The binder covers a patch of the ferredoxin subunit of a biphenyl dioxygenase system from Pseudomonadota. This surface is built from loops and short stretches of strand, with several acidic side chains, exposed backbone around glycines, and a tryptophan near the C-terminus. The binder is an 80-residue minibinder that presents two helices to it. All structures and binding effects here are computed, not measured in a laboratory.

Target: MSDWVDVAAIGDFPAGAVRSVEVDGAQVAVFNVDGTCYAIEDICPHDGGILTGGVVEGDVVVCPRHGARFCIRTGKVLAPPAYEDVVAFPVRIEAGVVQVRDDRWD

Starting binder: SLEELRRIRAFLEREFAIVKSQYYEVIAEMERVDIGKQPERFFRLQRQFPILREMMYYYRRMIKITERLIAEAEEAEAQQ

Here is the predicted structure of the unmutated complex.
């Protein structure tokens, strides 16, 4: 079982906050969307664009390279030029700390 | 044996580190390449990117499997 990785104290991660962390070698983007935290792979599958560098429109992140769109909640691709979802990761709040884990290897 | 499993893990960790470095270098290079001036280089990097990603995740998976086997072997020895 992979370890939980600390992202931020919840008080330092308000609605609209975004942070990238490394989880088991993968770069993971963590978003606070209206008080709920979500985590997706930070690398656009089309062009390697860093999603945490992109524009956030509600629960959608727009890749800064070529404008592919992804659902922050689910990792689902929503608009070209990407045609592949990004991985979504479990997030929890434990003792006031937002944490993320890569559960793919369980 | 436990010794063999630890050697396998060490090998996999080295391969993972190499591929991870290559993967993130390709990502960084794609960001630096002006597609208007070097379209062929950009598209070559774009084709390499998913291959390196799959290799990196393959080694990560193998490391996790090996770690489970090591943990099981350590438990078995502790109960003797």

Every mutation is in the binder, and each mutant is made from and compared with the working design, the best so far.

Q: Would you expect Arg60Met to help this binder engage the target?

A: Yes, it should help, and it enters the working design. On helix 2, Arg60 packs against target Asp24 and Trp105 and hydrogen-bonds to the Asp24 backbone. Methionine gives up the bond but keeps both packing contacts, while binder Glu31 gains contact with target Arg65. A long, flexible side chain seems to suit this spot even without a polar tip.

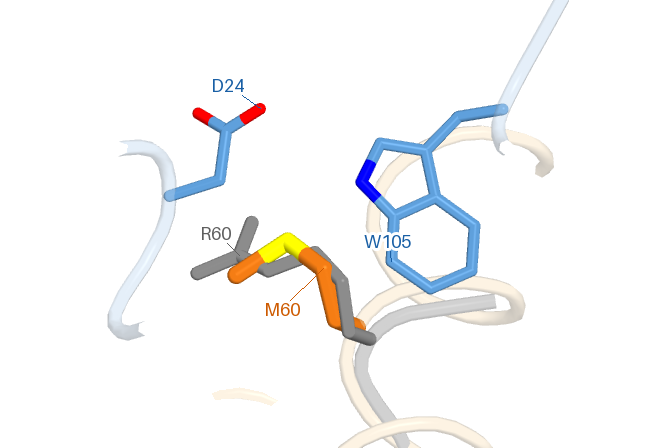
Arg60Met beside target Asp24 and Trp105, with the old side chain gray, the new one orange and target residues blue. These views use one predicted model apiece and draw its polar contacts as dashes; only those that persist from model to model count as bonds in the text.

Q: What is the predicted binding consequence of Phe49Tyr?

A: Greatly reduced binding, so Phe49 stays. Its ring, on helix 2, rests against target Ile43, Pro45 and Gly48. The mutant cannot be placed reliably on the target. Tyrosine adds only a hydroxyl, so the site may lack room or a partner for that polar group.

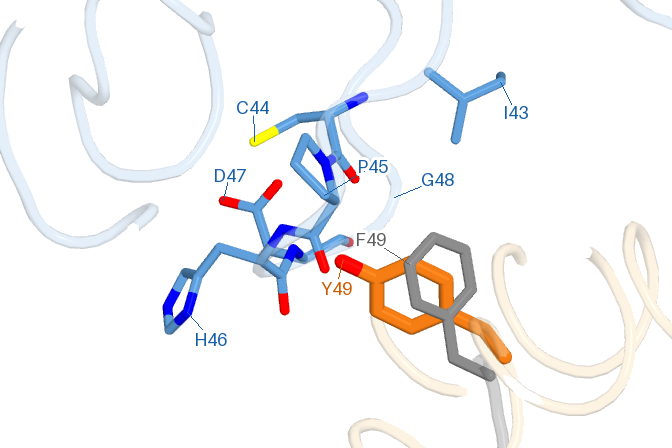
Phe49Tyr laid onto the earlier design's pose, beside target Ile43, Pro45 and Gly48.

Q: Is Tyr23Phe + Phe42Ile + Lys64Trp a predicted gain, loss or neutral change for binding?

A: A large loss, and the set is dropped. Tyr23 on helix 1 only grazes target Ile43. On helix 2, Phe42 contacts target Asp47 and His66, and Lys64 forms a salt bridge with target Asp24 while lying against Trp105. No dependable pose emerges. Tryptophan cannot replace the salt bridge, but any of the three mutations could contribute.

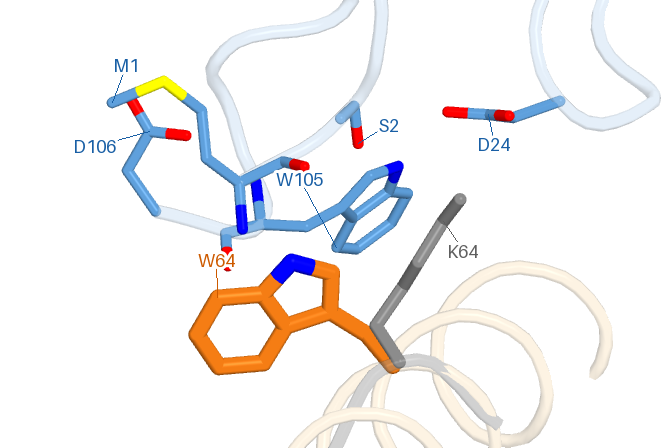
Lys64Trp laid onto the earlier design's pose, beside target Asp24 and Trp105.

Q: Should Phe16Leu + Ile27Leu + Glu31Arg help the binder engage?

A: No, it should hinder engagement severely, and none is kept. All three sit on helix 1, where Phe16 covers target Gly25, Ile27 meets target Ile43 and Gly48, and Glu31 pairs with target Arg65. The mutant's position is uncertain. Facing one arginine with another could cause repulsion, though that effect is not isolated.

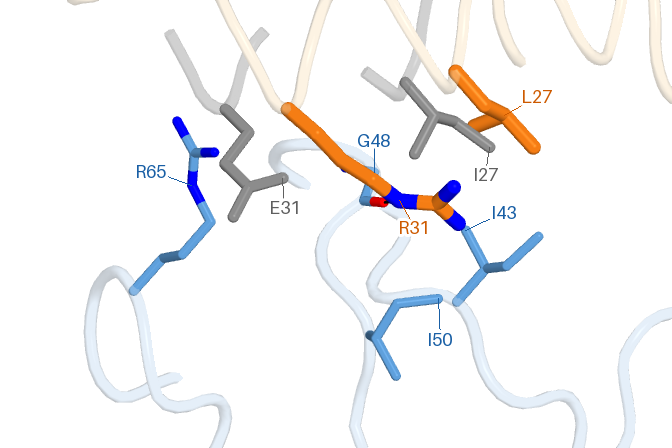
Glu31Arg and Ile27Leu with target Ile43, Gly48 and Arg65.

Q: How does Glu31His affect modelled binding?

A: Binding is enhanced, and His31 joins the working design. The salt bridge to target Arg65 goes, but histidine still packs there, adds contacts with target Gly48 and Ile50, and hydrogen-bonds to the Gly48 backbone. Binder Phe49 loses touch with that glycine. A ring that both packs and hydrogen-bonds apparently offers more than the charge pair.

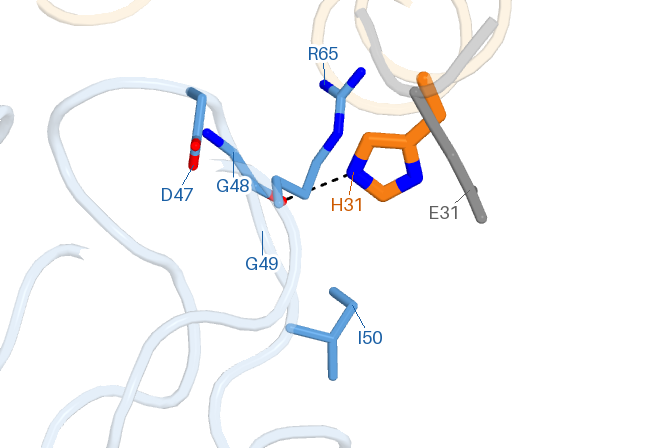
Glu31His with target Gly48, Ile50 and Arg65.

Q: Gain, loss or neutral: what is predicted for Ile35Val + Phe42Leu + Met56Leu?

A: A large loss, so the working design stands. Residue 35, in the connecting loop, moves from brushing target His66 to contacting Arg65. Leu42 keeps target Asp47 but loses His66, and residue 56 on helix 2 trades a faint touch on target Gly25 for Trp105. The whole binder shifts, breaking the salt bridge from its Lys20 to target Glu22. Conservative swaps can together unsettle a pose.

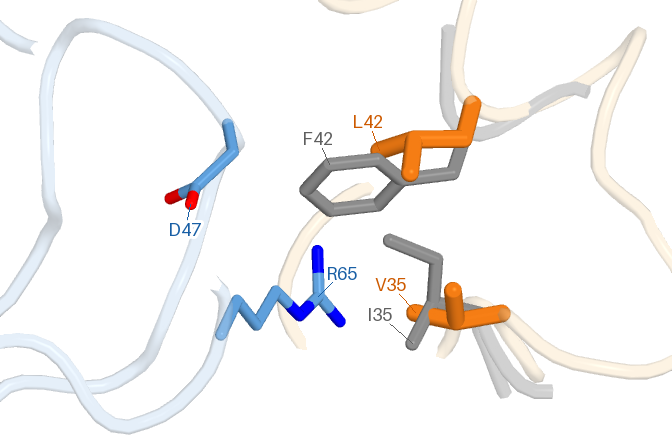
Phe42Leu and Ile35Val with target Asp47 and Arg65, the old binder laid onto the new pose.

Q: Would you expect Val19Thr + Lys20Asn + Met30Leu to aid engagement?

A: No, it should hinder it greatly, and the mutant is set aside. On helix 1, residue 19 has no lasting target contact either way. Asn20 loses lysine's salt bridge to target Glu22 and its contact with Gly25. Leu30 still meets target Asp47, but the backbone hydrogen bond to Arg65 disappears as the pose moves. Short, uncharged asparagine is a plausible but unproven cause.

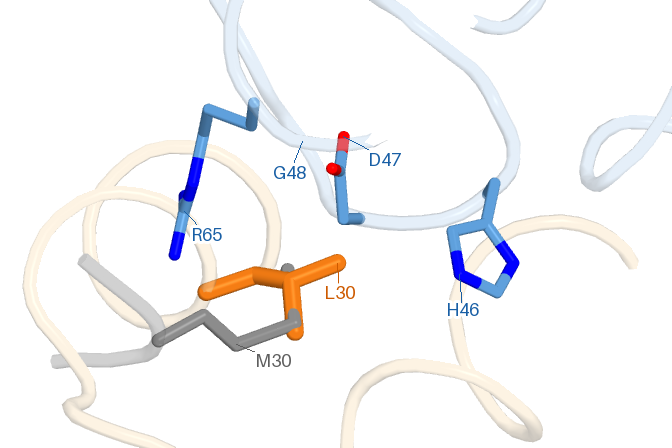
Met30Leu with target Asp47 and Arg65.

Q: What does Tyr24Phe do to predicted binding?

A: It reduces binding, so Tyr24 remains. From helix 1, the tyrosine lies against target Gln27 and hydrogen-bonds to the backbone of Gly25 and Gln27. Phenylalanine merely skims target Ile43, although binder Phe42 picks up target His46. In this design, the hydroxyl probably anchors the ring.

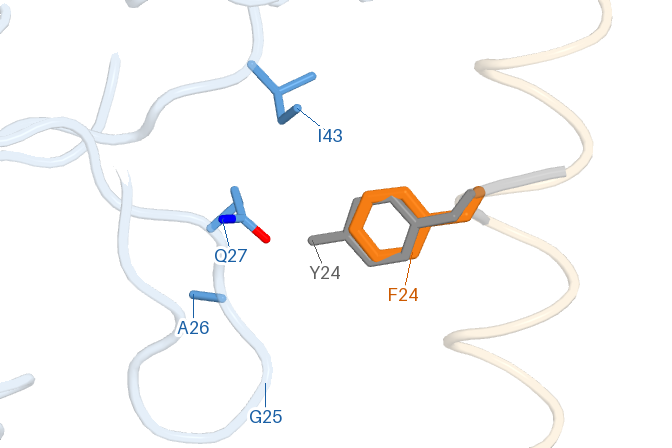
Tyr24Phe with target Gly25, Gln27 and Ile43.

Q: How would you label the computed effect of Met60Ala: gain, loss or neutral?

A: A large loss, and Met60 is retained. Alanine touches target Trp105 but no longer reaches Asp24. The binder shifts, its Lys20 switching from target Glu22 to Asp24 and its Phe16 from target Gly25 to Trp105. Side-chain length at position 60 seems to hold the helices in register with the target.

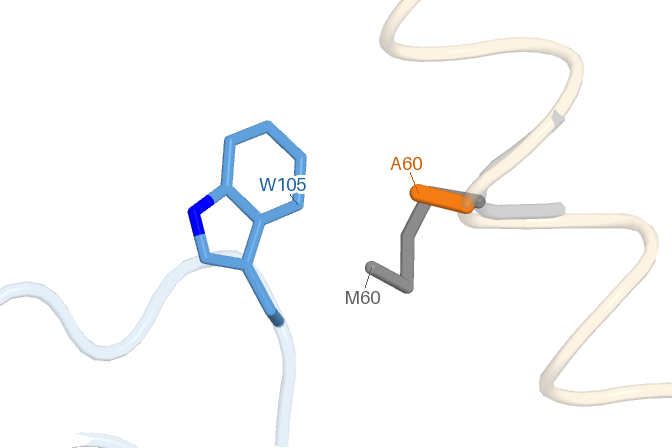
Met60Ala with target Trp105, the old binder laid onto the new pose.

Q: Should Tyr24Thr + Gln46Val + Phe49Leu improve engagement?

A: No, it should impair it severely, and the set is discarded. Threonine is probably too short for Tyr24's hydrogen bonds. Valine lacks the amide that Gln46, on helix 2, offers target His46, and leucine replaces the ring lying on target Ile43, Cys44 and Pro45. With no trustworthy pose, the effects cannot be separated.

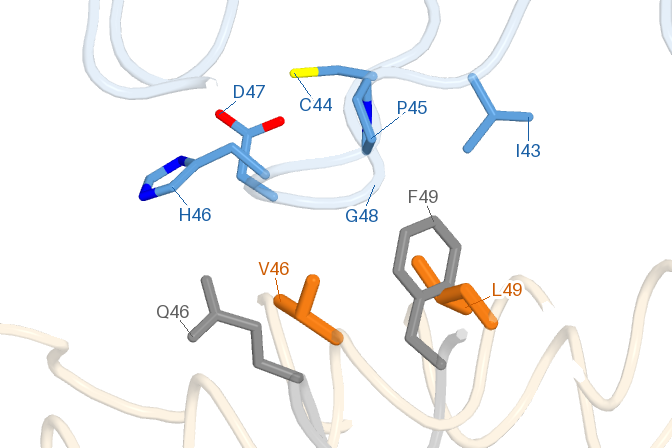
Phe49Leu and Gln46Val with target Ile43, Cys44, Pro45 and His46.

Q: What binding consequence is predicted for Glu4Leu + Met30Leu + Pro50Lys?

A: Enhanced binding, and all three are carried forward. Residue 4, early in helix 1, stays clear of the target. Leu30 preserves the packing on target Asp47 and the backbone bond to Arg65. Lys50 creates a salt bridge with target Glu84 where proline made no steady contact, and removing proline may also stabilize helix 2. That is an appealing explanation, but it is not tested alone. Elsewhere, binder Phe49 regains target Gly48, Ile27 loses target Ile43, and Tyr24 loses both hydrogen bonds.

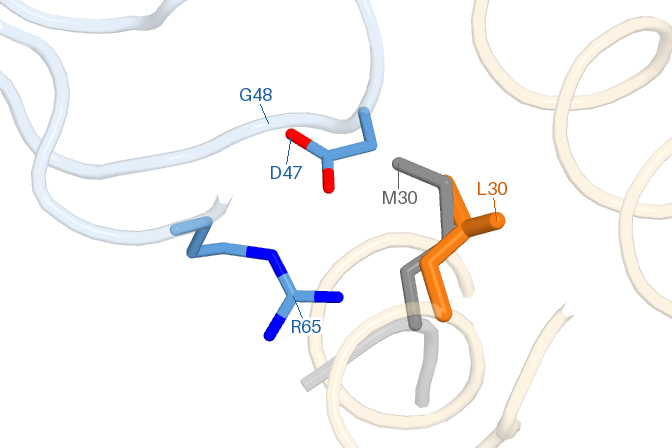
Met30Leu with target Asp47, Gly48 and Arg65.

Q: Is Phe42Val a gain, a loss or neutral for modelled binding?

A: Neutral, so Phe42 stays. Valine abandons the ring's contacts with target His46 and Asp47. Hydrogen bonds from binder Gln46 to the target His46 backbone and from binder Tyr57 to target Glu41 also vanish. These contacts appear to contribute little here.

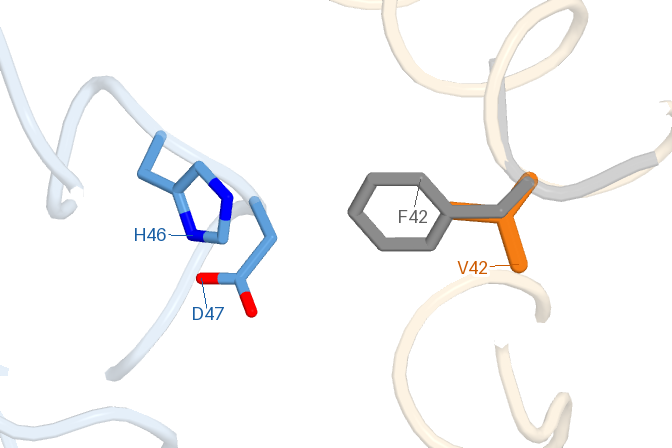
Phe42Val with target His46 and Asp47.

Q: Would you expect Met60Lys to help the binder engage?

A: No, predicted engagement seems unaffected, and Met60 remains. Methionine at this stage contacts only target Trp105, while lysine also packs on Asp24 and hydrogen-bonds to its backbone. Both are long and unbranched, which seems to count for more than charge. Arginine made the same contacts as lysine, so contacts alone do not explain its poorer showing.

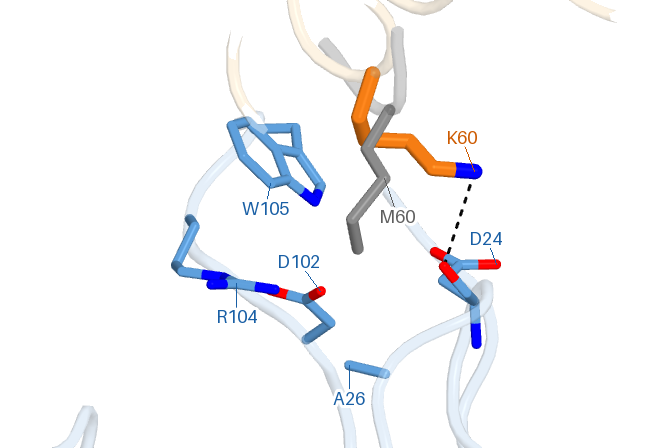
Met60Lys with target Asp24 and Trp105.

Q: What happens to computed binding with Tyr24Ala?

A: It is essentially unaltered, and the mutation is not adopted. Having lost its hydrogen bonds, Tyr24 only grazes target Gln27 and Ile43, so alanine probably removes little. Binder Leu30 loses its backbone bond to target Arg65, while binder His31 bonds to the target Asp47 backbone and Met60 reaches target Gly25 and Ala26. A position's value can evidently change as the design does.

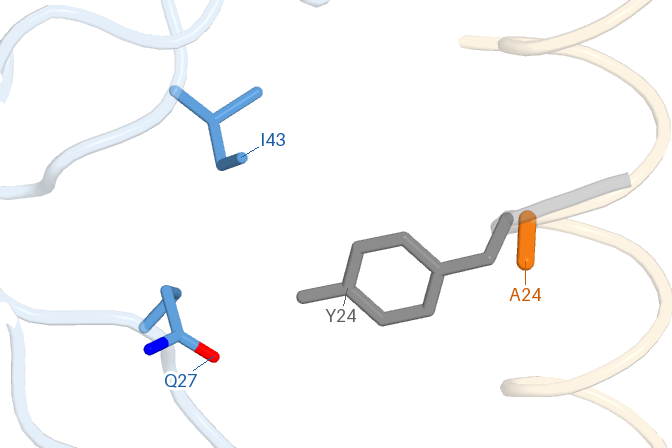
Tyr24Ala with target Gln27 and Ile43.

Q: Gain, loss or neutral: what is predicted for Phe16Ile + Phe42Trp + Arg61Val?

A: A loss, so the working design is unchanged. Ile16 no longer covers target Gly25, Trp42 keeps target His46 but loses Asp47, and Val61 on helix 2 still meets target Trp105, as arginine did. Binder Arg53 gains a salt bridge to target Glu41, while binder Tyr57 loses its bond to that residue. Uncovering the glycine may matter, but no single mutation can be blamed.

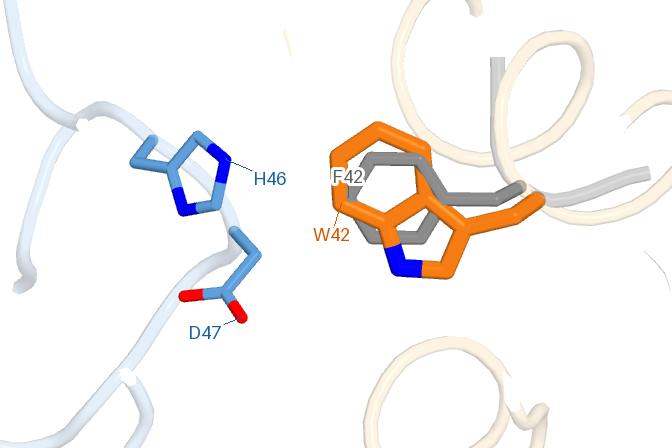
Phe42Trp with target His46 and Asp47.

Q: Should Tyr57Val help the binder engage the target?

A: Yes, it should help, and it is adopted. On helix 2, valine gives up tyrosine's hydrogen bond to target Glu41 but still packs on Trp105, and binder His31 gains a bond to the target Asp47 backbone. A compact nonpolar group may sit more easily against the tryptophan, though the contacts do not settle why.

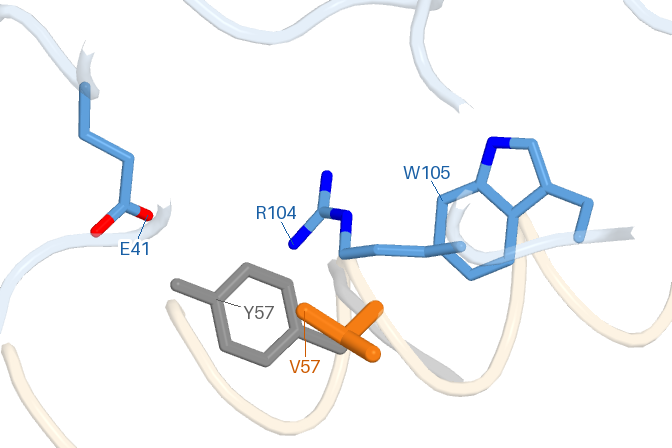
Tyr57Val with target Glu41 and Trp105.

The best design carries Glu4Leu + Met30Leu + Glu31His + Pro50Lys + Tyr57Val + Arg60Met. It is predicted to bind far better than the starting binder, with a confidently modelled interface.

Final binder: SLELLRRIRAFLEREFAIVKSQYYEVIAELHRVDIGKQPERFFRLQRQFKILREMMVYYMRMIKITERLIAEAEEAEAQQ

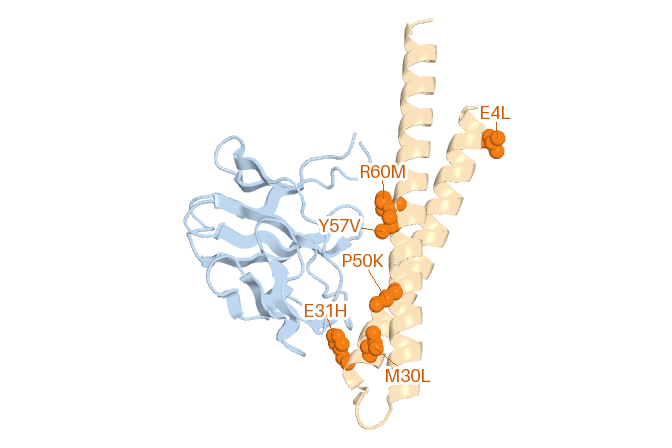
The whole final complex, with the target pale blue, the binder pale orange and side chains that differ from the start as orange spheres.

Around target Trp105, the predictions favor compact valine at binder position 57 and long methionine or lysine at 60, with Arg61 and Lys64 packing alongside. On the target stretch from Ile43 to Gly48, they favor phenylalanine at binder position 49 and a histidine at 31 that hydrogen-bonds to the backbone, flanked by nonpolar Ile27 and Leu30.

The best model also matches the target's acids with positive side chains: binder Lys20 with target Glu22, Lys64 with target Asp24, and Lys50 and Arg53 with target Glu84. Binder Phe16 covers target Gly25. None of these is tested singly.

The predictions argue against tyrosine at binder position 49, alanine at 60, and removing the Tyr24 hydroxyl while it makes hydrogen bonds. In the later design, positions 24 and 42 each tolerate a small side chain. Overall, the predictions favor well-fitted packing over preserving every hydrogen bond.